The target is Glycine cleavage system H protein.

Target sequence: MTSVRYTKDHEYVRVEGDVAVVGISDYAQQQLGDVVFVELPEIGKVVTKGGEAAVVESVKAASEVYAPLSGEVVEVNSELEGAPGLVNEAPEGKGWFMKLKLSNPAELDELLNEHAYKDFLDTLA

Starting binder sequence: GYYYRVVRTIRVDVPAPEDERVLEREIRRYAENYLPSGIESVTIRPRGVIALARDGSLLNFRIRGGRIVSVKLLERSPESLRRQ

This is the structural model for those sequences.
């Protein structure tokens, strides 16, 4: 089960068992440019859908990363501390940010599937 | 392409000047002494300051509570350098 869902703020979610892997989309890293720092949440933090969860900073810009789903942070990608460029290299792979243990799985139905996300991106001219 | 990696972190604990002109000047002076290719730009943000050098390396000064708490040196790493 590896389908990916997206928010309109360009976060992605990939559900792996009972956790959701969260990061920023390929579109988002392209808009940000060269990433130089990621501020990740502490393990154990409880987030609500739409609340602040992380910050990503590039040479060009800084952006908030909002929790795509409500839950508890159970893992963070510690490799980003030394290699923030993984967010550029493989945003939806090795560049993942955090894993959430979901408190409200029904929220997944509110997210865009890949097709709907692509259609959404097409509206951003 | 090349992607940024942190090659050195220096932990510090010094006040960040509140006047952005003073802050930029002090950051540029420090960075010019540290990065010999010269400084292309200094970008000030609430959480930190980036001093970008002409060769693409940079110093990332992290700010918390009005204080600089670390200075990170980042360099561009070609993908081939990751093979070990």

Every structure and binding effect described here is computed, and none has been measured.

What do Y4G, R5V, R62K and K72Y do to the starting binder, our first template? Its Tyr4 rests on the target's Asp34, Val36 and Val59, while Arg5 grazes the stretch from Gly82 to Pro84. Arg62 and Lys72 lie against the target's Phe37, and Arg62 also forms a salt bridge with Glu57.

Result: The design ranks far lower, and the prediction cannot place it reliably on the target. Removing the Tyr4 ring may be costly, but no mutation can be blamed individually.

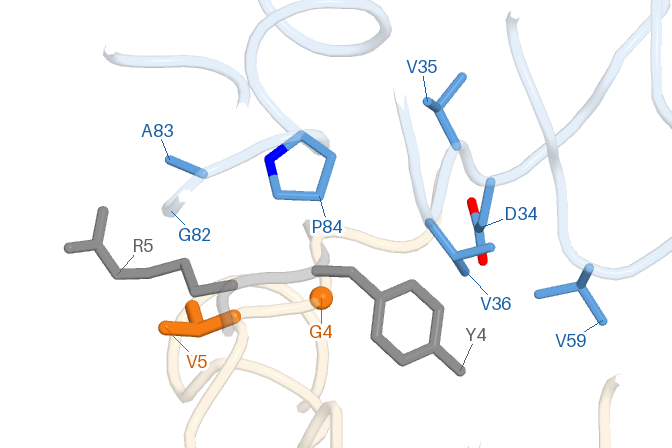
Y4G and R5V near the target's Asp34, Val36, Val59 and Gly82, with old side chains gray, new ones orange and target residues blue. Dashes in these pictures mark polar contacts in a single prediction; only those that persist from model to model count as bonds in the text.

How about R5H, V6I, N60K and K72R? On the binder's first strand, Arg5 makes only glancing contact and Val6 shares a backbone hydrogen bond with the target's Gly82. Asn60 brushes the target's Val36 and Phe37, and Lys72 leans on Phe37.

Result: These mutations are predicted to diminish binding greatly. No dependable binding arrangement emerges, so contacts cannot explain the loss.

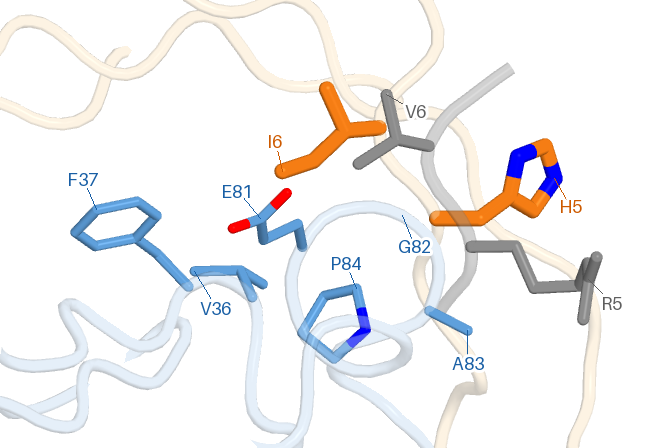
V6I and R5H with the target's Val36, Phe37 and Glu81 to Pro84.

What happens with N60Y alone? The binder's Asn60, on the fourth strand, hardly reaches the target's Val36 and Phe37.

Result: This design comes out ahead in the prediction and becomes the template. Tyr60 settles against both residues and hydrogen bonds to the target's Glu57, although the binder's Arg45 and Arg62 lose their salt bridges to that acid. Tyrosine probably suits the site because its ring covers a hydrophobic patch while its hydroxyl reaches the polar rim.

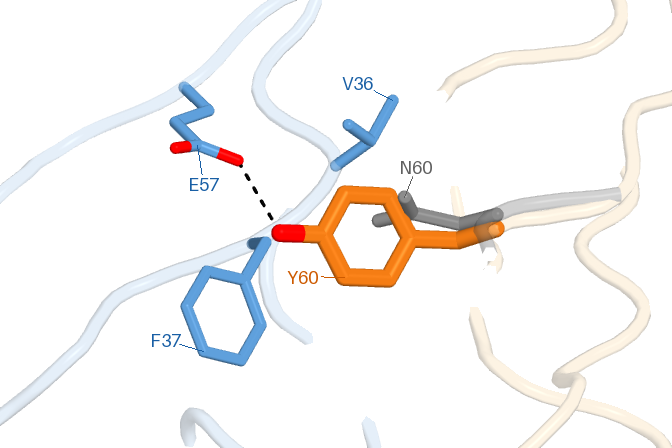
N60Y with the target's Val36, Phe37 and Glu57.

What follows from L52V, Y60D, R76H and E79A? The binder's Leu52 skims the target's Val59, and Tyr60 contacts Val36, Phe37 and Glu57. Arg76 pairs with the target's Asp34, and Glu79 lies against Glu89.

Result: The combination is predicted to be very harmful. Asp60 keeps just a trace of contact with Phe37, His76 loses the salt bridge, Ala79 disengages and Val52 remains peripheral. A likely contributor is the short, negative aspartate, which leaves the hydrophobic patch uncovered and puts like charge near Glu57.

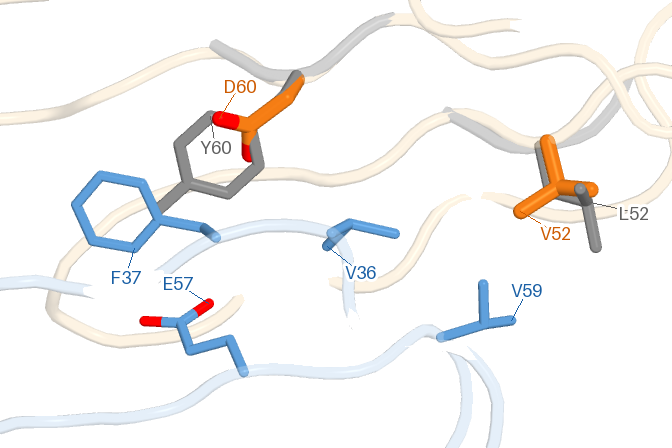
Y60D and L52V with the target's Val36, Phe37, Glu57 and Val59.

How does the template respond to Y3R, E18L, R45S and L81R? Its Tyr3 sits on the target's Gly85, Asn88 and Glu89. Arg45, on the second strand, lies along the target's Glu57 and Ala61 and hydrogen bonds to the backbone from Ser58 to Ala61. Glu18 and Leu81 have no lasting contacts.

Result: This variant falls far behind in the prediction. Ser45 only brushes Glu57, Arg3 retains just Asn88, and Leu18 and Arg81 add almost nothing. Serine seems too short to replace arginine's hydrogen bonds, though the other mutations may share responsibility.

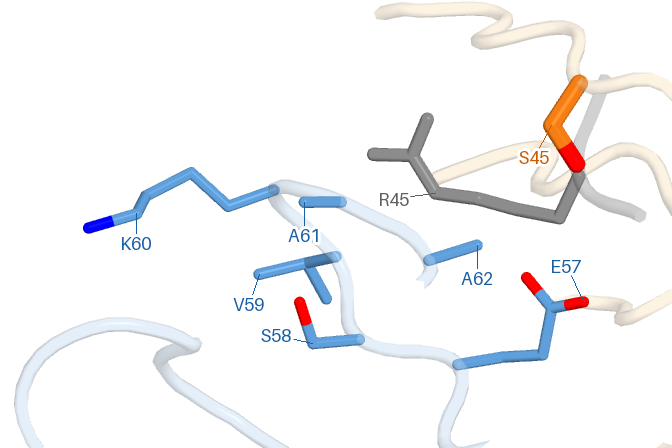
R45S with the target's Glu57 to Ala62.

What about Y3R, Y4L, R5Y and R62K? The binder's Tyr3 contacts the target's Gly85, Asn88 and Glu89, Tyr4 spans Asp34, Val36 and Val59, and Arg5 touches Ala83. Arg62 rests on the target's Phe37 and now pairs with Glu39.

Result: The design ranks much lower. Arg3 gains a salt bridge to Asp34 and Tyr5 still touches Ala83, but Lys62 loses Glu39. Leu4 keeps the position's backbone hydrogen bond to Gly85 while losing both valines. The added charge pair apparently cannot offset these losses.

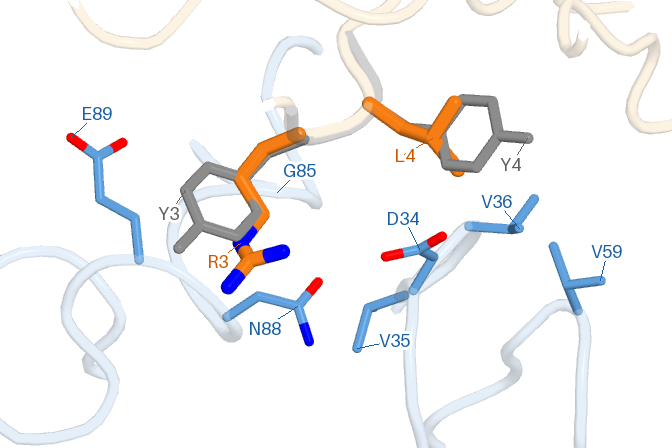
Y4L and Y3R with the target's Asp34, Val36, Val59, Gly85, Asn88 and Glu89.

What does Y3V do by itself? Tyr3, in the binder's opening loop, lies over the target's Gly85, Asn88 and Glu89.

Result: The mutation is predicted to be harmless but brings no clear gain, so the template stays. Val3 keeps Gly85 and Glu89, and the binder's Tyr2 gains a backbone hydrogen bond to the target's Asp34. A ring appears unnecessary at position 3.

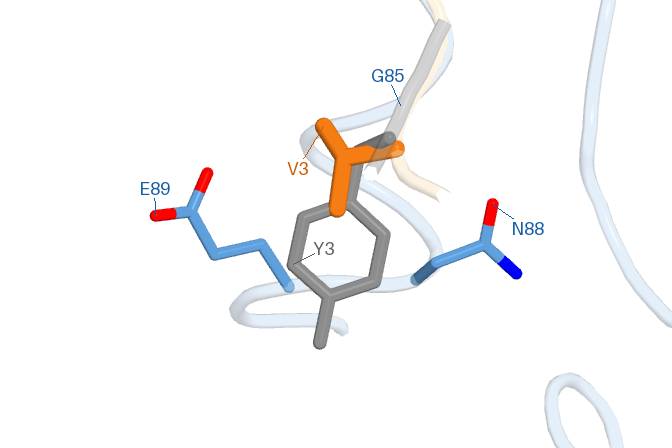
Y3V with the target's Gly85, Asn88 and Glu89.

And if Y3V comes with E32A, G48S and R76P? The binder's Tyr3 has those same contacts, and Glu32, in a helix, has no persistent partner. Gly48, on the third strand, only skirts the target's Glu57, while Arg76 pairs with Asp34.

Result: The set is predicted to boost binding, and all four mutations enter the template. Ser48 hydrogen bonds to Glu57, and the binder's Arg45 regains its salt bridge there while giving up backbone bonds to the target's Lys60 and Ala61. Val3 sits on Gly85 and Glu89, whereas Ala32 and Pro76 stay clear of the target. Since Y3V alone is neutral, the serine hydroxyl is a plausible source of the gain, but effects of Ala32 or Pro76 on the fold cannot be excluded.

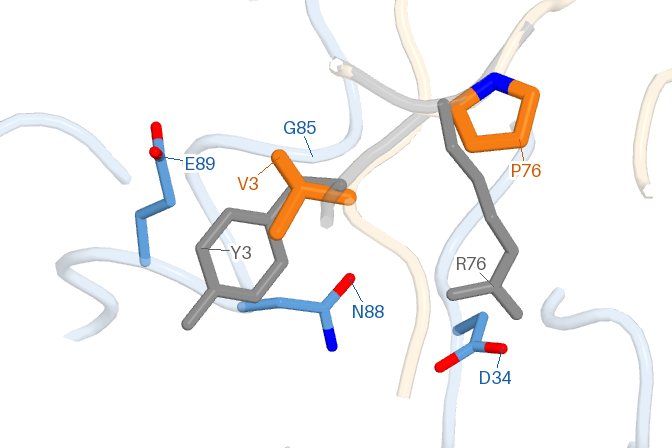
Y3V and R76P with the target's Asp34, Gly85, Asn88 and Glu89.

Where do R45H, S48A, L58I and R64W lead? The binder's Arg45 and Ser48 both bond to the target's Glu57, and Arg45 also holds the backbone of Ser58 and Val59. Leu58 rests on the target's Val36, and Arg64 pairs with Glu39.

Result: This design comes out behind in the prediction. His45 keeps the Ser58 bond and contact with Ala61, but neither it nor Ala48 bonds to Glu57. Ile58 only grazes the valines, and Trp64 finds no partner. Losing polar links to the two glutamates probably matters.

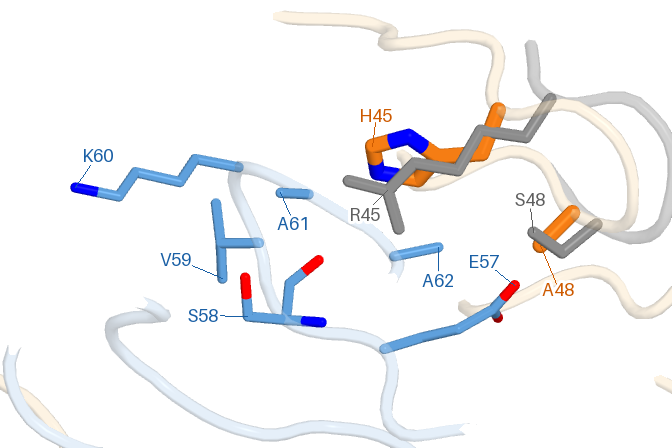
R45H and S48A with the target's Glu57 to Ala62.

What is the effect of R45K, R47Y, L52Q and Y60E? The binder's Arg45 grips the target's Glu57 and the adjoining backbone, Arg47 pairs with Glu39, and Leu52 skims Val59. Tyr60 covers the target's Val36 and Phe37 and bonds to Glu57.

Result: Predicted binding diminishes sharply, and the binder's position becomes uncertain. With no trustworthy contacts to read, one can only suspect that trading an arginine and a ring for a tyrosine and an acid suits this acidic surface poorly.

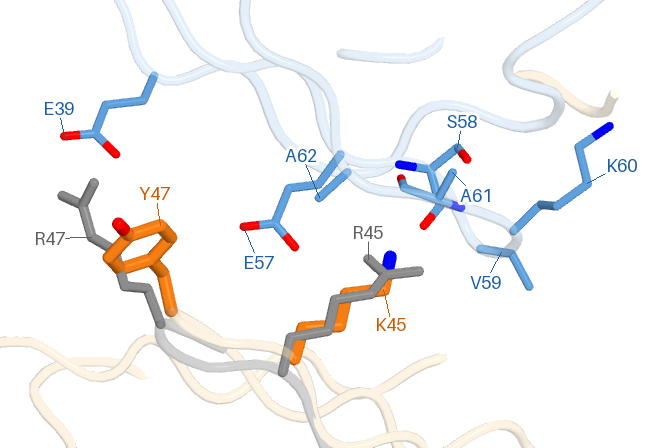
R45K and R47Y, overlaid on the template's pose, with the target's Glu39 and Glu57 to Ala62.

Does Y2K make a difference? Tyr2, near the binder's tip, has a backbone hydrogen bond to the target's Asp34.

Result: The ranking is about level, and the template is unchanged. Lys2 preserves the bond and also lies against Asp34. A link made through backbone would be expected to tolerate a different side chain.

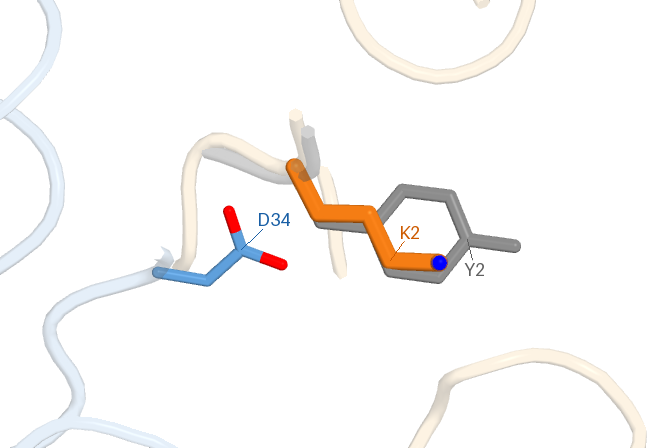
Y2K with the target's Asp34.

What does V3I change? The binder's Val3 touches the target's Gly85 and Glu89.

Result: It is predicted to be neutral and is not kept. The longer Ile3 also reaches Asn88, but tyrosine, valine and isoleucine all fare similarly here, suggesting that this extra contact is worth little.

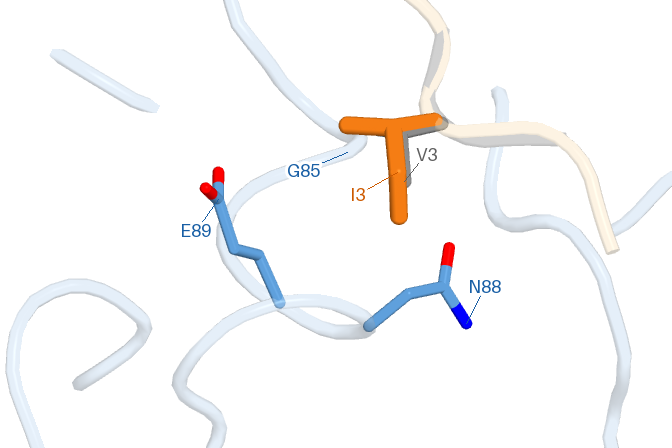
V3I with the target's Gly85, Asn88 and Glu89.

How does V3I fare alongside R45I, L58M and K72R? The binder's Val3 sits on the target's Gly85 and Glu89, and Arg45 bonds to Glu57, Ser58 and Val59. Leu58 contacts the target's Val36, and Lys72 now pairs with Glu81.

Result: The design ranks far lower. Ile3 again adds Asn88, Met58 keeps Val36, and Arg72 keeps Glu81 while adding Phe37. Ile45, however, makes only faint contact, and the binder's Tyr4 slips off Val36 and Val59. With V3I harmless alone, R45I is the leading suspect, as isoleucine's side chain offers neither charge nor hydrogen bonds.

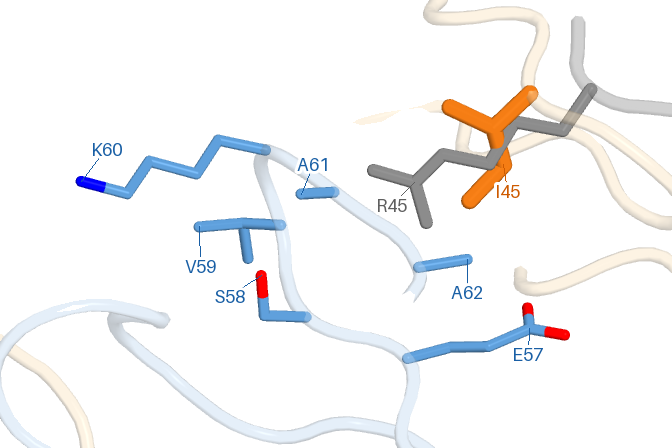
R45I with the target's Glu57 to Ala62.

What comes of L58Y, Y60F, R62G and R64G, all on the binder's fourth strand? Leu58 touches the target's Val36, and Tyr60 contacts Val36, Phe37 and Glu57. Arg62 and Arg64 both pair with the target's Glu39, with Arg62 also against Phe37.

Result: Together they are predicted to be highly harmful. Phe60 stays in place but lacks the hydrogen bond to Glu57, and Tyr58 shifts to Val59, which the binder's Tyr4 no longer reaches. The glycines lose their contacts altogether and may also loosen the strand.

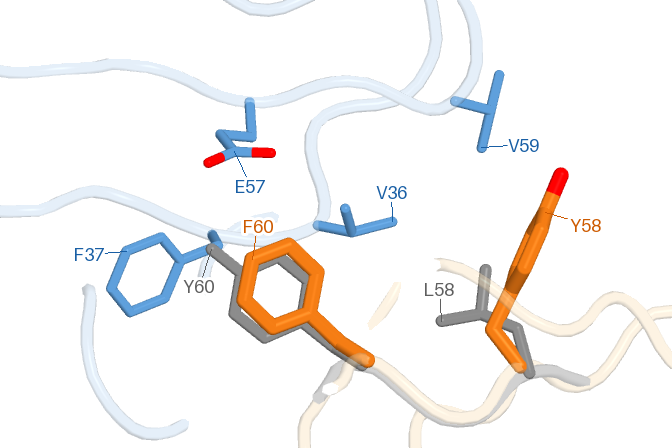
Y60F and L58Y with the target's Val36, Phe37, Glu57 and Val59.

What about L74S? Leu74, on the binder's fifth strand, leans on the target's Val36.

Result: Predicted binding is essentially unchanged, and the template stands. Ser74 loses the contact, perhaps at little cost because the binder's Tyr4, Leu58 and Tyr60 already surround Val36.

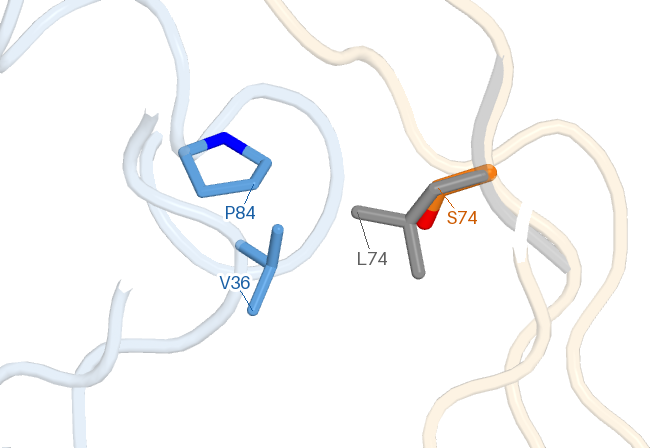
L74S with the target's Val36 and Pro84.

How does the charge reversal R5D play out? The binder's Arg5 lightly brushes the target's Gly82 and Pro84.

Result: It ranks about equally and is not adopted. Asp5 is just as loosely engaged, grazing Gly82, Ala83 and Pro84. Charge probably matters little where no salt bridge is at stake.

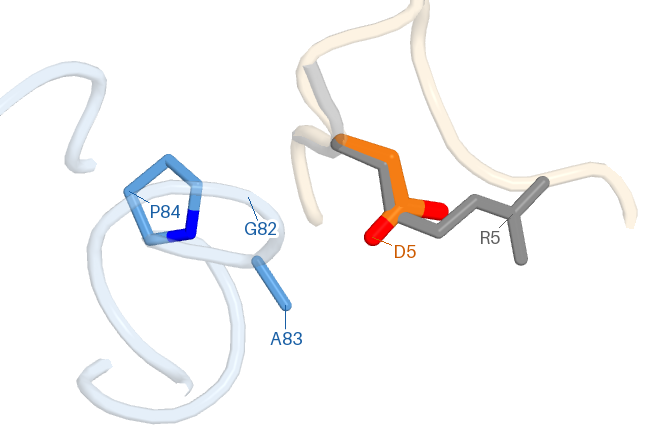
R5D with the target's Gly82, Ala83 and Pro84.

What does K72H do? Lys72, on the binder's fifth strand, forms a salt bridge with the target's Glu81.

Result: The mutation is predicted to be harmless, without displacing the template. His72 gives up Glu81 and lies against the target's Phe37, so ring contact may compensate for the lost charge pair.

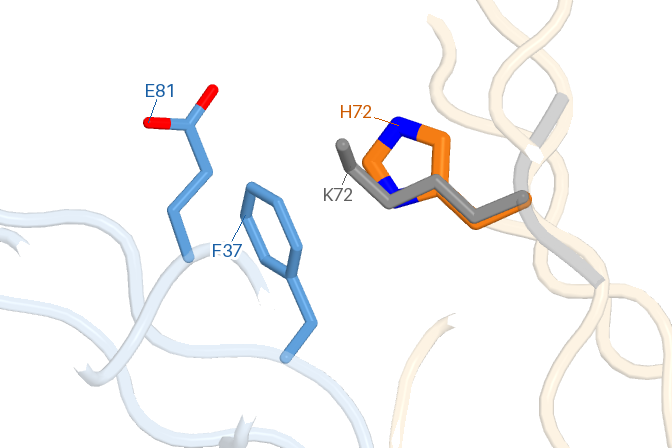
K72H with the target's Phe37 and Glu81.

The best design overall carries Y3V, E32A, G48S, N60Y and R76P. It ranks far higher than the starting binder, and its interface is predicted with confidence.

Final binder sequence: GYVYRVVRTIRVDVPAPEDERVLEREIRRYAANYLPSGIESVTIRPRSVIALARDGSLLYFRIRGGRIVSVKLLEPSPESLRRQ

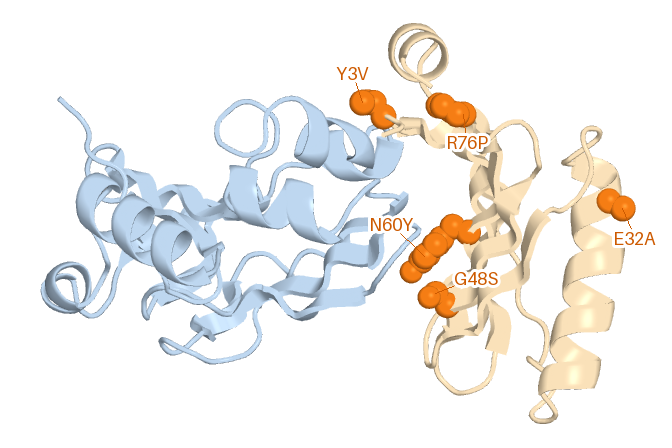
The final complex, with the target pale blue, the binder pale orange and side chains that differ from the start shown as orange spheres.

The predictions favor a binder that covers the target's Val36, Phe37 and Val59 and supplies polar partners for the surrounding glutamates. Tyrosine at binder position 60 is the best supported choice, combining a ring for the hydrophobic patch with a hydroxyl for Glu57. Evidence from combined mutations also favors Tyr4 over the valines, Arg45 and Ser48 at Glu57, and arginines at 47, 62 and 64 facing Glu39. The binder's Tyr4 and Val6 add backbone hydrogen bonds to the target's Gly85 and Gly82.

Binder positions 2, 3, 5, 72 and 74 tolerate the single mutations tried, and the Arg76 salt bridge appears dispensable. The predictions argue against acids at position 60, removing the ring at 4, stripping the arginines around Glu39 and replacing Arg45. Every design making one of those changes ranks lower, though always with other mutations present.